Q: The target is a PaaI family thioesterase from Myxococcota.

Target sequence: MWIEDMQPKMSLFRLPYSAKLVGNPDTGVLHGGAITALLDGASGAAVFASLEEFVPIATLDLRIDYLRPAEPNRDVLARAHCYKMARNVAFTRAVAYHDDESNPIAHSVGTFMISTKTGSIK

Starting nanobody binder, numbered sequentially: QVQLVESGGGSVQAGGSLRLSCAASGQISDLFLVGWFRQAPGKEREGVAALIPADGKPYYADSVKGRFTVSLDNAKNTVYLQMNSLKPEDTALYYCAAVSPEEFGGGRPENMAYWGQGTQVTVSA

Modelled complex:
């Protein structure tokens, strides 16, 4: 997988189709875990792109609505946005799709921990 | 698979400058994050500075902002750390580290996939 675009608070990742990622060999449909990894990666990248400082992040929660299978022999894109940044937590939404975001494969919402030096509640 | 080789470490007096280099064997433009970590004796390894090659945006630990500059030369496939106004507290073993988009798990040391061997920086009072 690779980065197609990065903007403030936004990432666009591409997952190339690979036979190694197939979940159903009879249909060629990608494993759901591949879509999960793509959405988590893109979401984390959007959070990192929103930071003002070099600090660690970690996924706290990622909820995914799988809407339809990815088509065989097609790449999958994921666009993620960091739509809210609190002191120690960031919030994301993302969409996985082939060529049209209005025809998605999956949606996600996520929360990410942002580590600070002190861990203070300030 | 990416290999990273650091150079440019050494000893300087407080207030001095050093420039670290990190040469990569794979294309840096294919990485999500590349940057610098350091570990002082008896301390945990910590992030110093990094950048996202795709847009060139730099990130700094608060302790080095305004003194250190991370940069990328795509033509030389090399990442630099310019360290100015050095303090004794900057004394550490400095590592170049990177992660691909597939492997990204944040900016923690345990989340980086590729590491150099380290180069020592010593700042005397």
């Amino acid at each position: 997988m690779w980065i197609e675009d990065m903007q403030p608070k936004m990432s666009l990742f591409r997952l190339p189709y690979s036979a190694k990622l197939v979940g159903n060999p009879d249909t060629g449909v990608l494993h759901g875990g591949a879509i999960t990894a793509l959405l988590d990666g893109a979401s984390g990248a959007a959070v990192f792109a929103s930071l003002e400082e070099f600090v660690p992040i970690a996924t706290l929660d990622l909820r995914i609505d799988y809407l339809r299978p990815a088509e065989p022999n097609r790449d999958v894109l994921a666009r993620a946005h960091c739509y809210k940044m609190a002191r120690n937590v960031a919030f994301t939404r993302a969409v996985a799709y082939h060529d049209d975001e209005s025809n998605p494969i999956a949606h996600s919402v996520g929360t990410f921990m942002i580590s600070t030096k002190t861990g203070s509640i300030k | 698979q990416v290999q990273l080789v650091e150079s440019g470490g050494g000893s300087v007096q407080a207030g001095g400058s050093l420039r670290l280099s990190c040469a990569a064997s794979g294309q840096i433009s294919d990485l999500f994050l590349v940057g610098w970590f350091r570990q002082a004796p008896g301390k945990e390894r910590e992030g110093v500075a990094a950048l996202i090659p795709a847009d060139g945006k730099p990130y700094y630990a608060d302790s080095v902002k305004g003194r250190f500059t991370v940069s990328l030369d795509n033509a030389k496939n090399t990442v630099y750390l310019q360290m100015n106004s050095l303090k004794p507290e900057d004394t550490a073993l400095y590592y170049c580290a990177a992660v691909s988009p597939e492997e990204f798990g944040g900016g923690r040391p345990e989340n980086m996939a590729y590491w150099g061997q380290g180069t020592q920086v010593t700042v005397s009072a």

A: Every structure and binding effect discussed here is computed, and none is measured.

Q: Trial 1 makes the binder edits E103N/R108Y in CDR3. Glu103 has no steady contact, and Arg108 rests on target Pro56. What happens?

A: Predicted binding is essentially unchanged, so the start remains the running best. Tyr108 reaches target Phe48 and Phe54 and hydrogen-bonds to the backbone of Val55 and Ile57, while binder Asp55 loses target Met6. The added contacts bring no evident benefit.

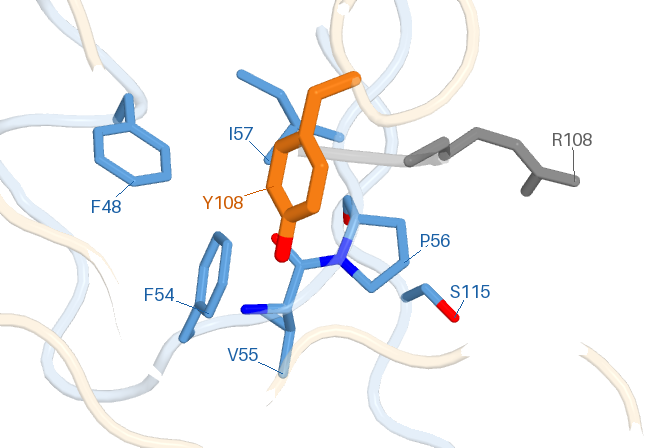
R108Y near target Phe48, Phe54, Val55 and Pro56, with the old side chain gray, the new one orange and target residues blue. Each close-up shows one of several predicted models, with close polar atoms joined by dashes; the discussion ignores those that don't recur across predictions.

Q: Trial 2 is I52F/K57F/Y59T in CDR2. Ile52 touches target Met6 and Phe48, Lys57 hydrogen-bonds to the target's Ala49 backbone, and Tyr59 lies against target Phe48, Leu51 and Phe54.

A: This variant is predicted to bind far more weakly, with no reliable placement on the target. Crowding at 52, a lost hydrogen bond at 57 or the missing ring at 59 could each contribute.

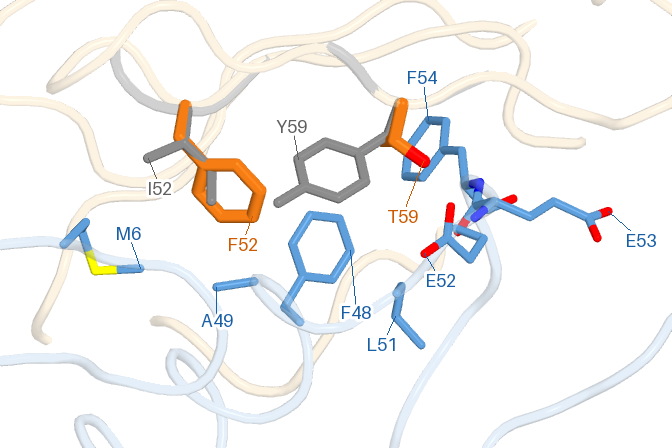
I52F and Y59T laid onto the earlier design's pose, near target Met6, Phe48, Leu51 and Phe54.

Q: What about trial 3, Y59E/G105T? Tyr59 covers that same hydrophobic patch, and CDR3's Gly105 grazes target Ile57.

A: The pair is expected to hurt badly, and no dependable pose emerges. Glutamate would replace a ring with a negative charge near target Glu52 and Glu53, a plausible cost, though Thr105 may share the blame.

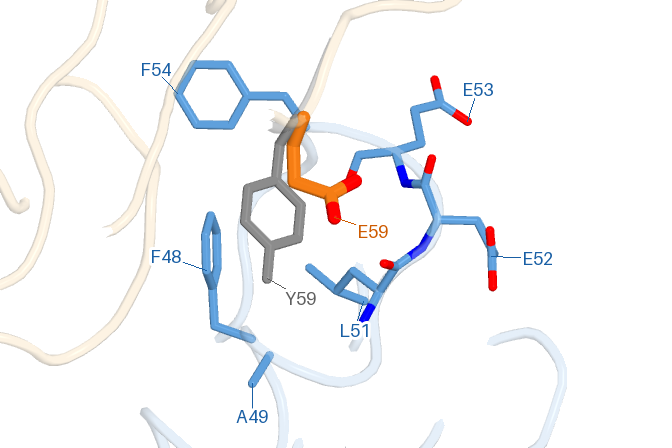
Y59E laid onto the earlier design's pose, near target Phe48, Glu52, Glu53 and Phe54.

Q: Trial 4 tries F32Y/A50R/P101L. CDR1's Phe32 touches target Ile3, Met6, Ala45 and Phe48. Ala50 meets target Phe54, and Pro101 sits against target Met1, Trp2, Ile3 and Phe13.

A: These edits are predicted to impair binding severely, leaving the pose uncertain. Arginine may be too large and charged for alanine's place, but all three edits alter hydrophobic contacts.

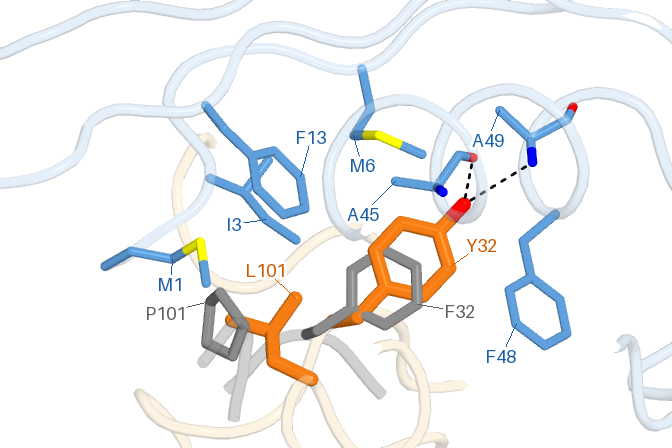
F32Y and P101L near target Ile3, Met6, Phe13 and Phe48.

Q: In trial 5, D55E/G107I, Asp55 starts against target Met6, while CDR3's Gly107 only brushes target Phe54, Pro56 and Ile57. How does it fare?

A: Much weaker binding is predicted. Ile107 settles against target Phe48, Phe54, Val55 and Pro56, but Glu55 hardly reaches Met6, and binder Phe32, Lys57 and Tyr59 each lose a contact. The new packing may come at the expense of the surrounding fit.

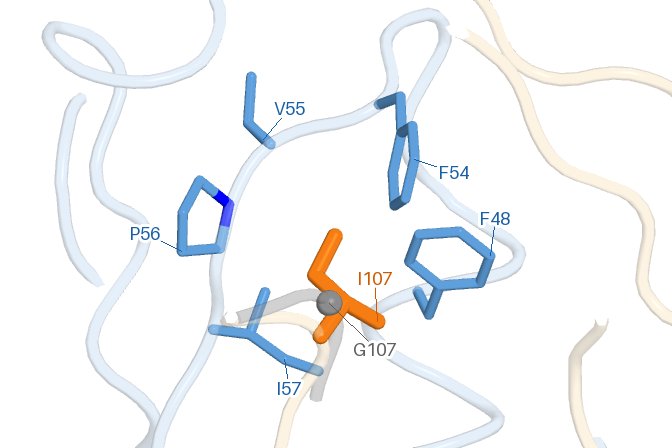
G107I beside target Phe48, Phe54, Val55 and Pro56.

Q: Trial 6 is F32A/A54T. Phe32 spans target Ile3, Met6, Ala45 and Phe48, and CDR2's Ala54 touches target Ile3.

A: The design is predicted to bind far more weakly and has no trustworthy pose. Removing the ring probably leaves a hydrophobic gap, although the threonine's effect cannot be separated out.

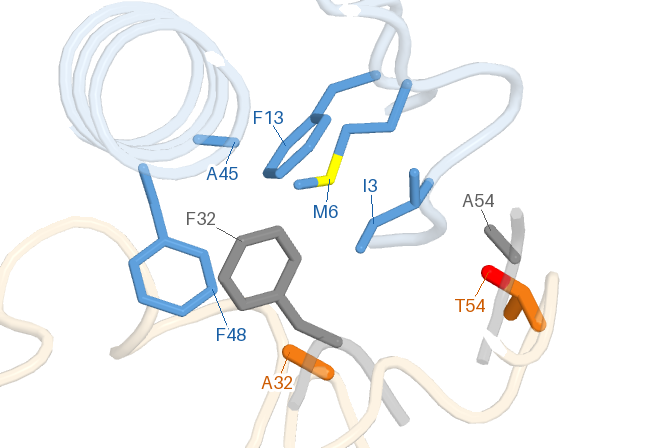
F32A and A54T near target Ile3, Met6, Ala45 and Phe48.

Q: And trial 7, F104Y/G107V/N111D in CDR3? Phe104 lies on target Gly44, Phe48 and Ile57. Gly107 skims target Phe54, Pro56 and Ile57, and Asn111 skims Ile57.

A: Together they are expected to hurt considerably. Tyr104 keeps only target Gly44, Asp111 makes no steady contact, and Val107 packs against target Phe48, Phe54 and Pro56. The added hydroxyl may push the ring at 104 out of its hydrophobic seat.

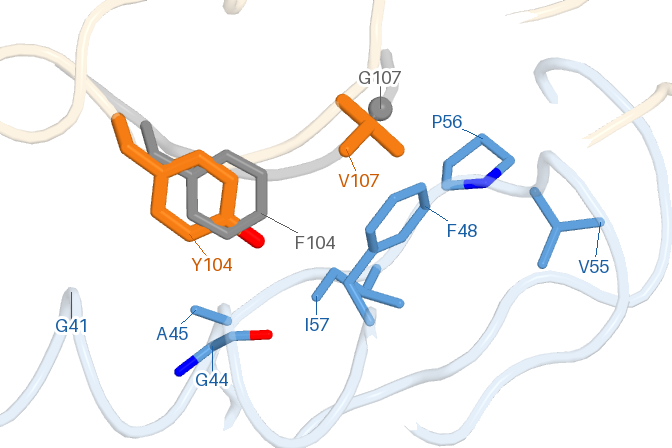
F104Y and G107V near target Gly44, Phe48, Pro56 and Ile57.

Q: Trial 8 pairs D55L/G107V. Asp55 touches target Met6, and Gly107 lightly meets target Phe54, Pro56 and Ile57.

A: This design is predicted to bind more tightly and becomes the running best. Leu55 contacts target Met6 and Gln7, and Val107 covers target Phe48, Phe54 and Pro56. The pose shifts, with binder Lys57 gaining a hydrogen bond to the target's Leu51 backbone and binder Phe37 and Tyr60 releasing target Phe54. Both edits plausibly bury more nonpolar surface, which suggests that trial 7 suffered from its other edits.

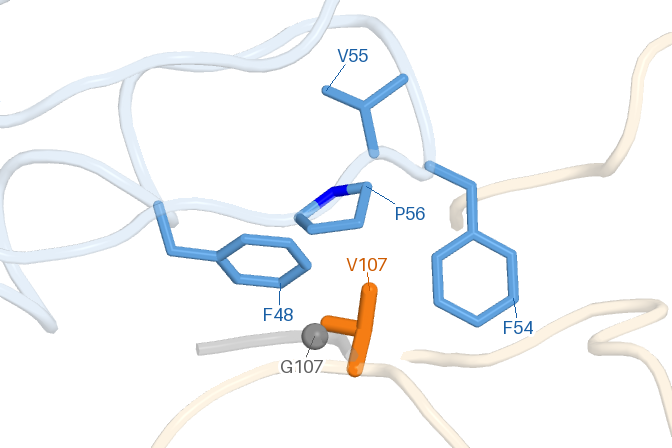
G107V beside target Phe48, Phe54, Val55 and Pro56.

Q: Trial 9 adds L31Y/F32Y/Y59K. CDR1's Leu31 grazes target Ile3, and Phe32 touches target Ile3, Ala45 and Phe48. Tyr59 packs against target Phe48, Leu51 and Phe54 and hydrogen-bonds to the Phe48 backbone.

A: A large loss of binding is predicted. Tyr31 still only grazes, while Tyr32 and Lys59 form new hydrogen bonds to the target backbone, and binder Lys57 loses a salt bridge with target Glu52. The new bonds may not repay the cost of burying polar groups and losing the ring at 59.

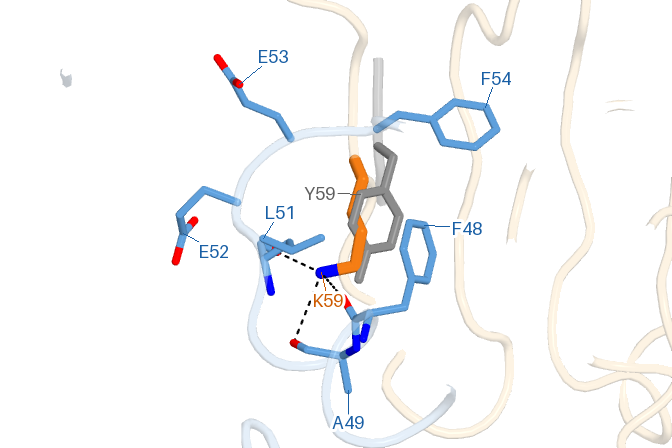
Y59K near target Phe48, Ala49, Leu51 and Phe54.

Q: Trial 10 is L31F/I52W/Y59K. Leu31 and Tyr59 start as just described, and Ile52 sits on target Phe48 and Ala49.

A: Again the variant is predicted to bind much more weakly, this time without a credible pose. Lys59 is common to both setbacks, and tryptophan may overfill position 52.

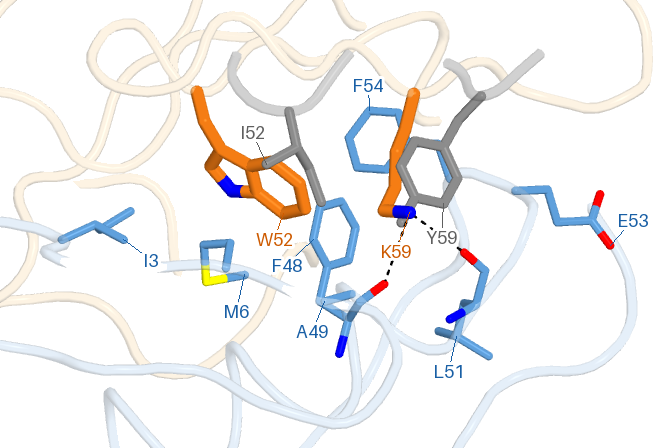
Y59K and I52W near target Met6, Phe48, Ala49 and Phe54.

Q: What does S100T/E102A do to CDR3 in trial 11? Ser100 has no steady contact, while Glu102 leans on target Met1 and hydrogen-bonds to its backbone.

A: It is expected neither to help nor to hurt appreciably, so the running best stands. Thr100 makes no steady contact either, and Ala102 scarcely reaches target Met1. That hydrogen bond appears dispensable.

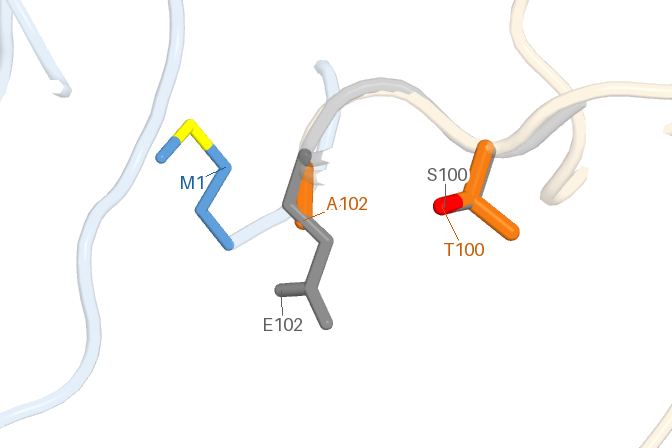
E102A and S100T with target Met1.

Q: Trial 12 combines L31F/A54W/E102A. Leu31 brushes target Ile3, Ala54 touches target Ile3 and Met6, and Glu102 holds target Met1.

A: The combination is predicted to improve binding and is carried forward as the running best. Trp54 stretches along target Ile3, Glu4, Asp5 and Met6, while Phe31 and Ala102 make only glancing contact. Binder Lys65 gains a salt bridge with target Glu53. The broad tryptophan ring is the likeliest contributor, though it is never tested alone.

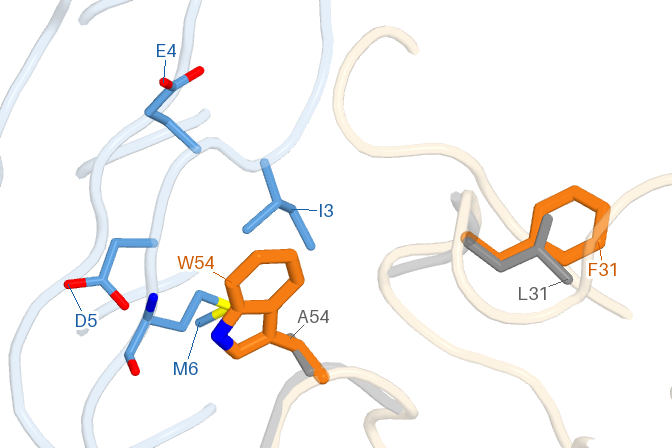
A54W and L31F near target Ile3, Glu4, Asp5 and Met6.

Q: Trial 13 makes W54V/L55E/A102D. Trp54 covers target Ile3 through Met6, Leu55 meets target Met6 and Gln7, and Ala102 skims target Met1.

A: Binding is predicted to weaken sharply. Val54 retains only target Ile3 and Glu55 hardly touches Met6, although Asp102 restores the Met1 hydrogen bond. Lost packing probably dominates, and more negative charge near target Glu4 and Asp5 may add to the cost.

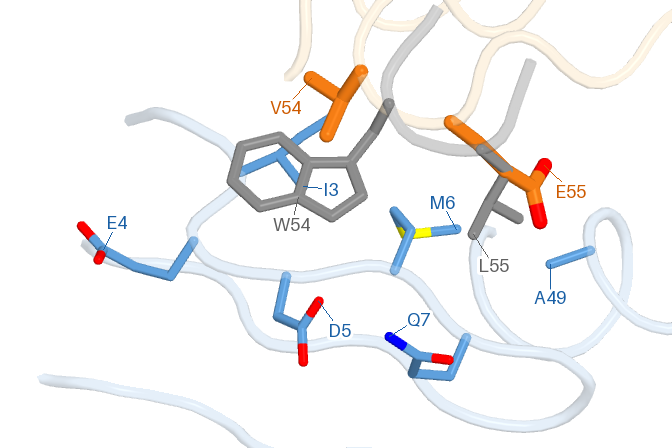
W54V and L55E along target Ile3, Glu4, Asp5, Met6 and Gln7.

Q: How about trial 14, L33Y/L55I/F104L? CDR1's Leu33 touches target Phe48, Leu55 touches target Met6 and Gln7, and Phe104 rests on target Gly44, Ala45, Phe48 and Ile57.

A: This set is expected to hurt greatly. Tyr33 adds target Phe54 and Ile55 keeps leucine's partners, but Leu104 has no steady contact. The pose moves, and binder Val107 loses target Phe48 and Phe54. Leucine may be unable to replace a flat ring against this helix.

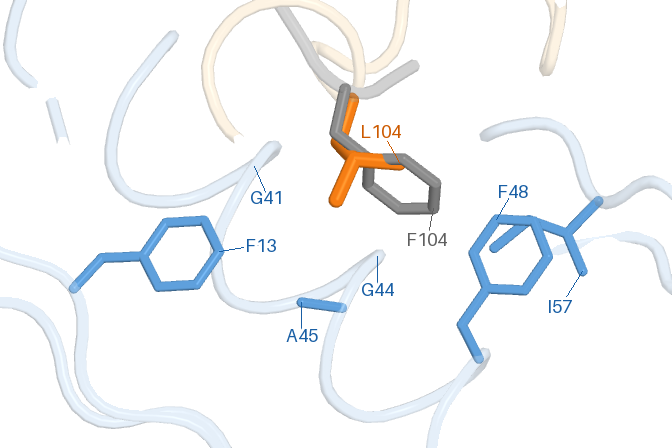
F104L near target Gly44, Ala45, Phe48 and Ile57.

Q: Trial 15 changes the same residues, with the same starting contacts, through L33D/L55I/F104Y.

A: It too is predicted to impair binding heavily, and no pose is convincing. Aspartate would put a charge against target Phe48, and Tyr104 recalls trial 7. Ile55 also recurs, so the cause remains uncertain.

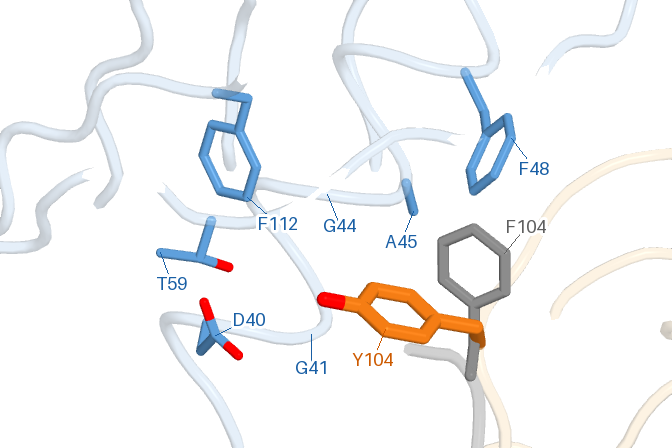
F104Y near target Asp40, Gly44, Ala45 and Phe48.

Q: Trial 16 is P101I/V107Y/R108M. Pro101 contacts target Met1, Trp2, Ile3 and Phe13, Val107 contacts target Phe48 and Phe54, and Arg108 contacts target Pro56.

A: The variant is predicted to bind more weakly. Tyr107 adds packing and a hydrogen bond to the target's Phe54 backbone, and Met108 keeps Pro56. However, Ile101 loses target Ile3 and binder Phe104 loses target Ile57. Replacing the rigid proline or enlarging 107 may distort CDR3.

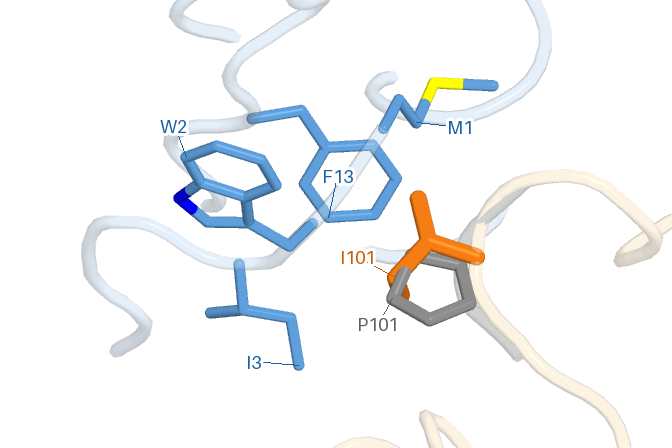
P101I beside target Met1, Trp2, Ile3 and Phe13.

Q: Trial 17 replaces glycines with G56D/G105R. CDR2's Gly56 has no steady contact, and Gly105 grazes target Ile57. What follows?

A: These edits are expected to help, giving a new running best. Asp56 makes no steady contact, and Arg105 only brushes target Ala37, Asp40, Gly41 and Ile57. Elsewhere, binder Tyr59 gains a hydrogen bond to the target's Leu51 backbone, and binder Ala102 and Arg108 pack against target Met1 and Ile121, respectively. Attraction to target Asp40 or stiffer loops could contribute, but the contacts give no clear explanation.

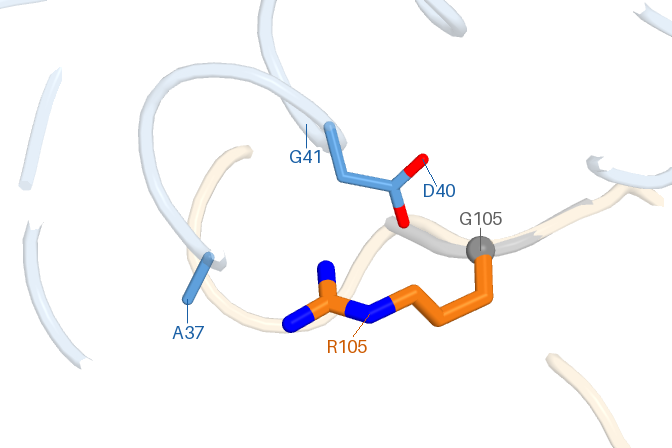
G105R near target Ala37, Asp40 and Gly41.

Q: Trial 18 tries P101V/A102I. Pro101 lies against target Trp2, Ile3 and Phe13, and Ala102 against target Met1.

A: Weaker binding is predicted, so the edits are dropped. Val101 keeps proline's partners and adds Met1, which Ile102 also touches. Binder Tyr59 and Arg108 lose their newly gained contacts. Proline may matter more for loop shape than for packing.

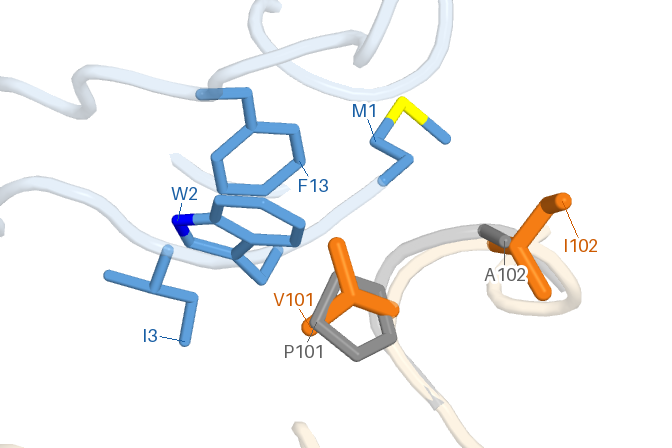
P101V and A102I beside target Met1, Trp2, Ile3 and Phe13.

Q: Which design is best overall?

A: The design from trial 17, carrying L31F/A54W/D55L/G56D/E102A/G105R/G107V, is predicted to bind far more tightly than the start, with a confidently modelled interface.

Its sequence: QVQLVESGGGSVQAGGSLRLSCAASGQISDFFLVGWFRQAPGKEREGVAALIPWLDKPYYADSVKGRFTVSLDNAKNTVYLQMNSLKPEDTALYYCAAVSPAEFRGVRPENMAYWGQGTQVTVSA

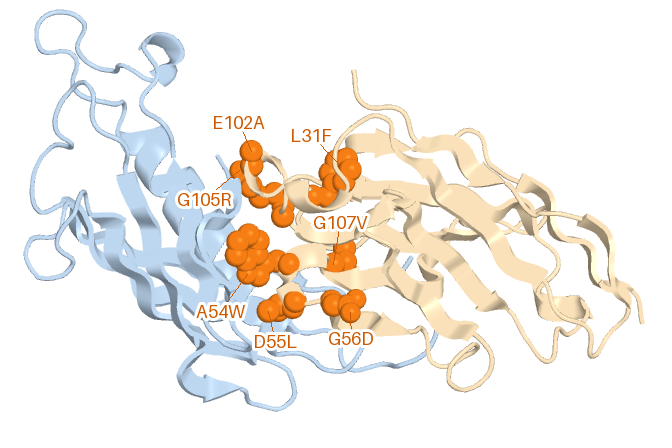
The whole final complex, with the target pale blue, the binder pale orange and side chains that differ from the start as orange spheres.

Q: What does this target want from a binder?

A: The predictions favor hydrophobic coverage of target Phe48 and Phe54, supplied by binder Phe32, Leu33, Ala50, Ile52, Tyr59, Phe104 and Val107. Along the target's N-terminal stretch, they favor a broad aromatic at binder position 54, leucine at 55 and proline at 101. At the edge, binder Lys57 and Lys65 complement target Glu52 and Glu53, while position 102 can do without its hydrogen bond.

They disfavor variants that replace the binder's rings at 32, 59 or 104, enlarge 52, put glutamate at 55 or replace Pro101. Because the edits come in groups, these preferences are inferences. Extra contacts alone do not ensure tighter predicted binding, especially when the existing hydrophobic fit is disturbed.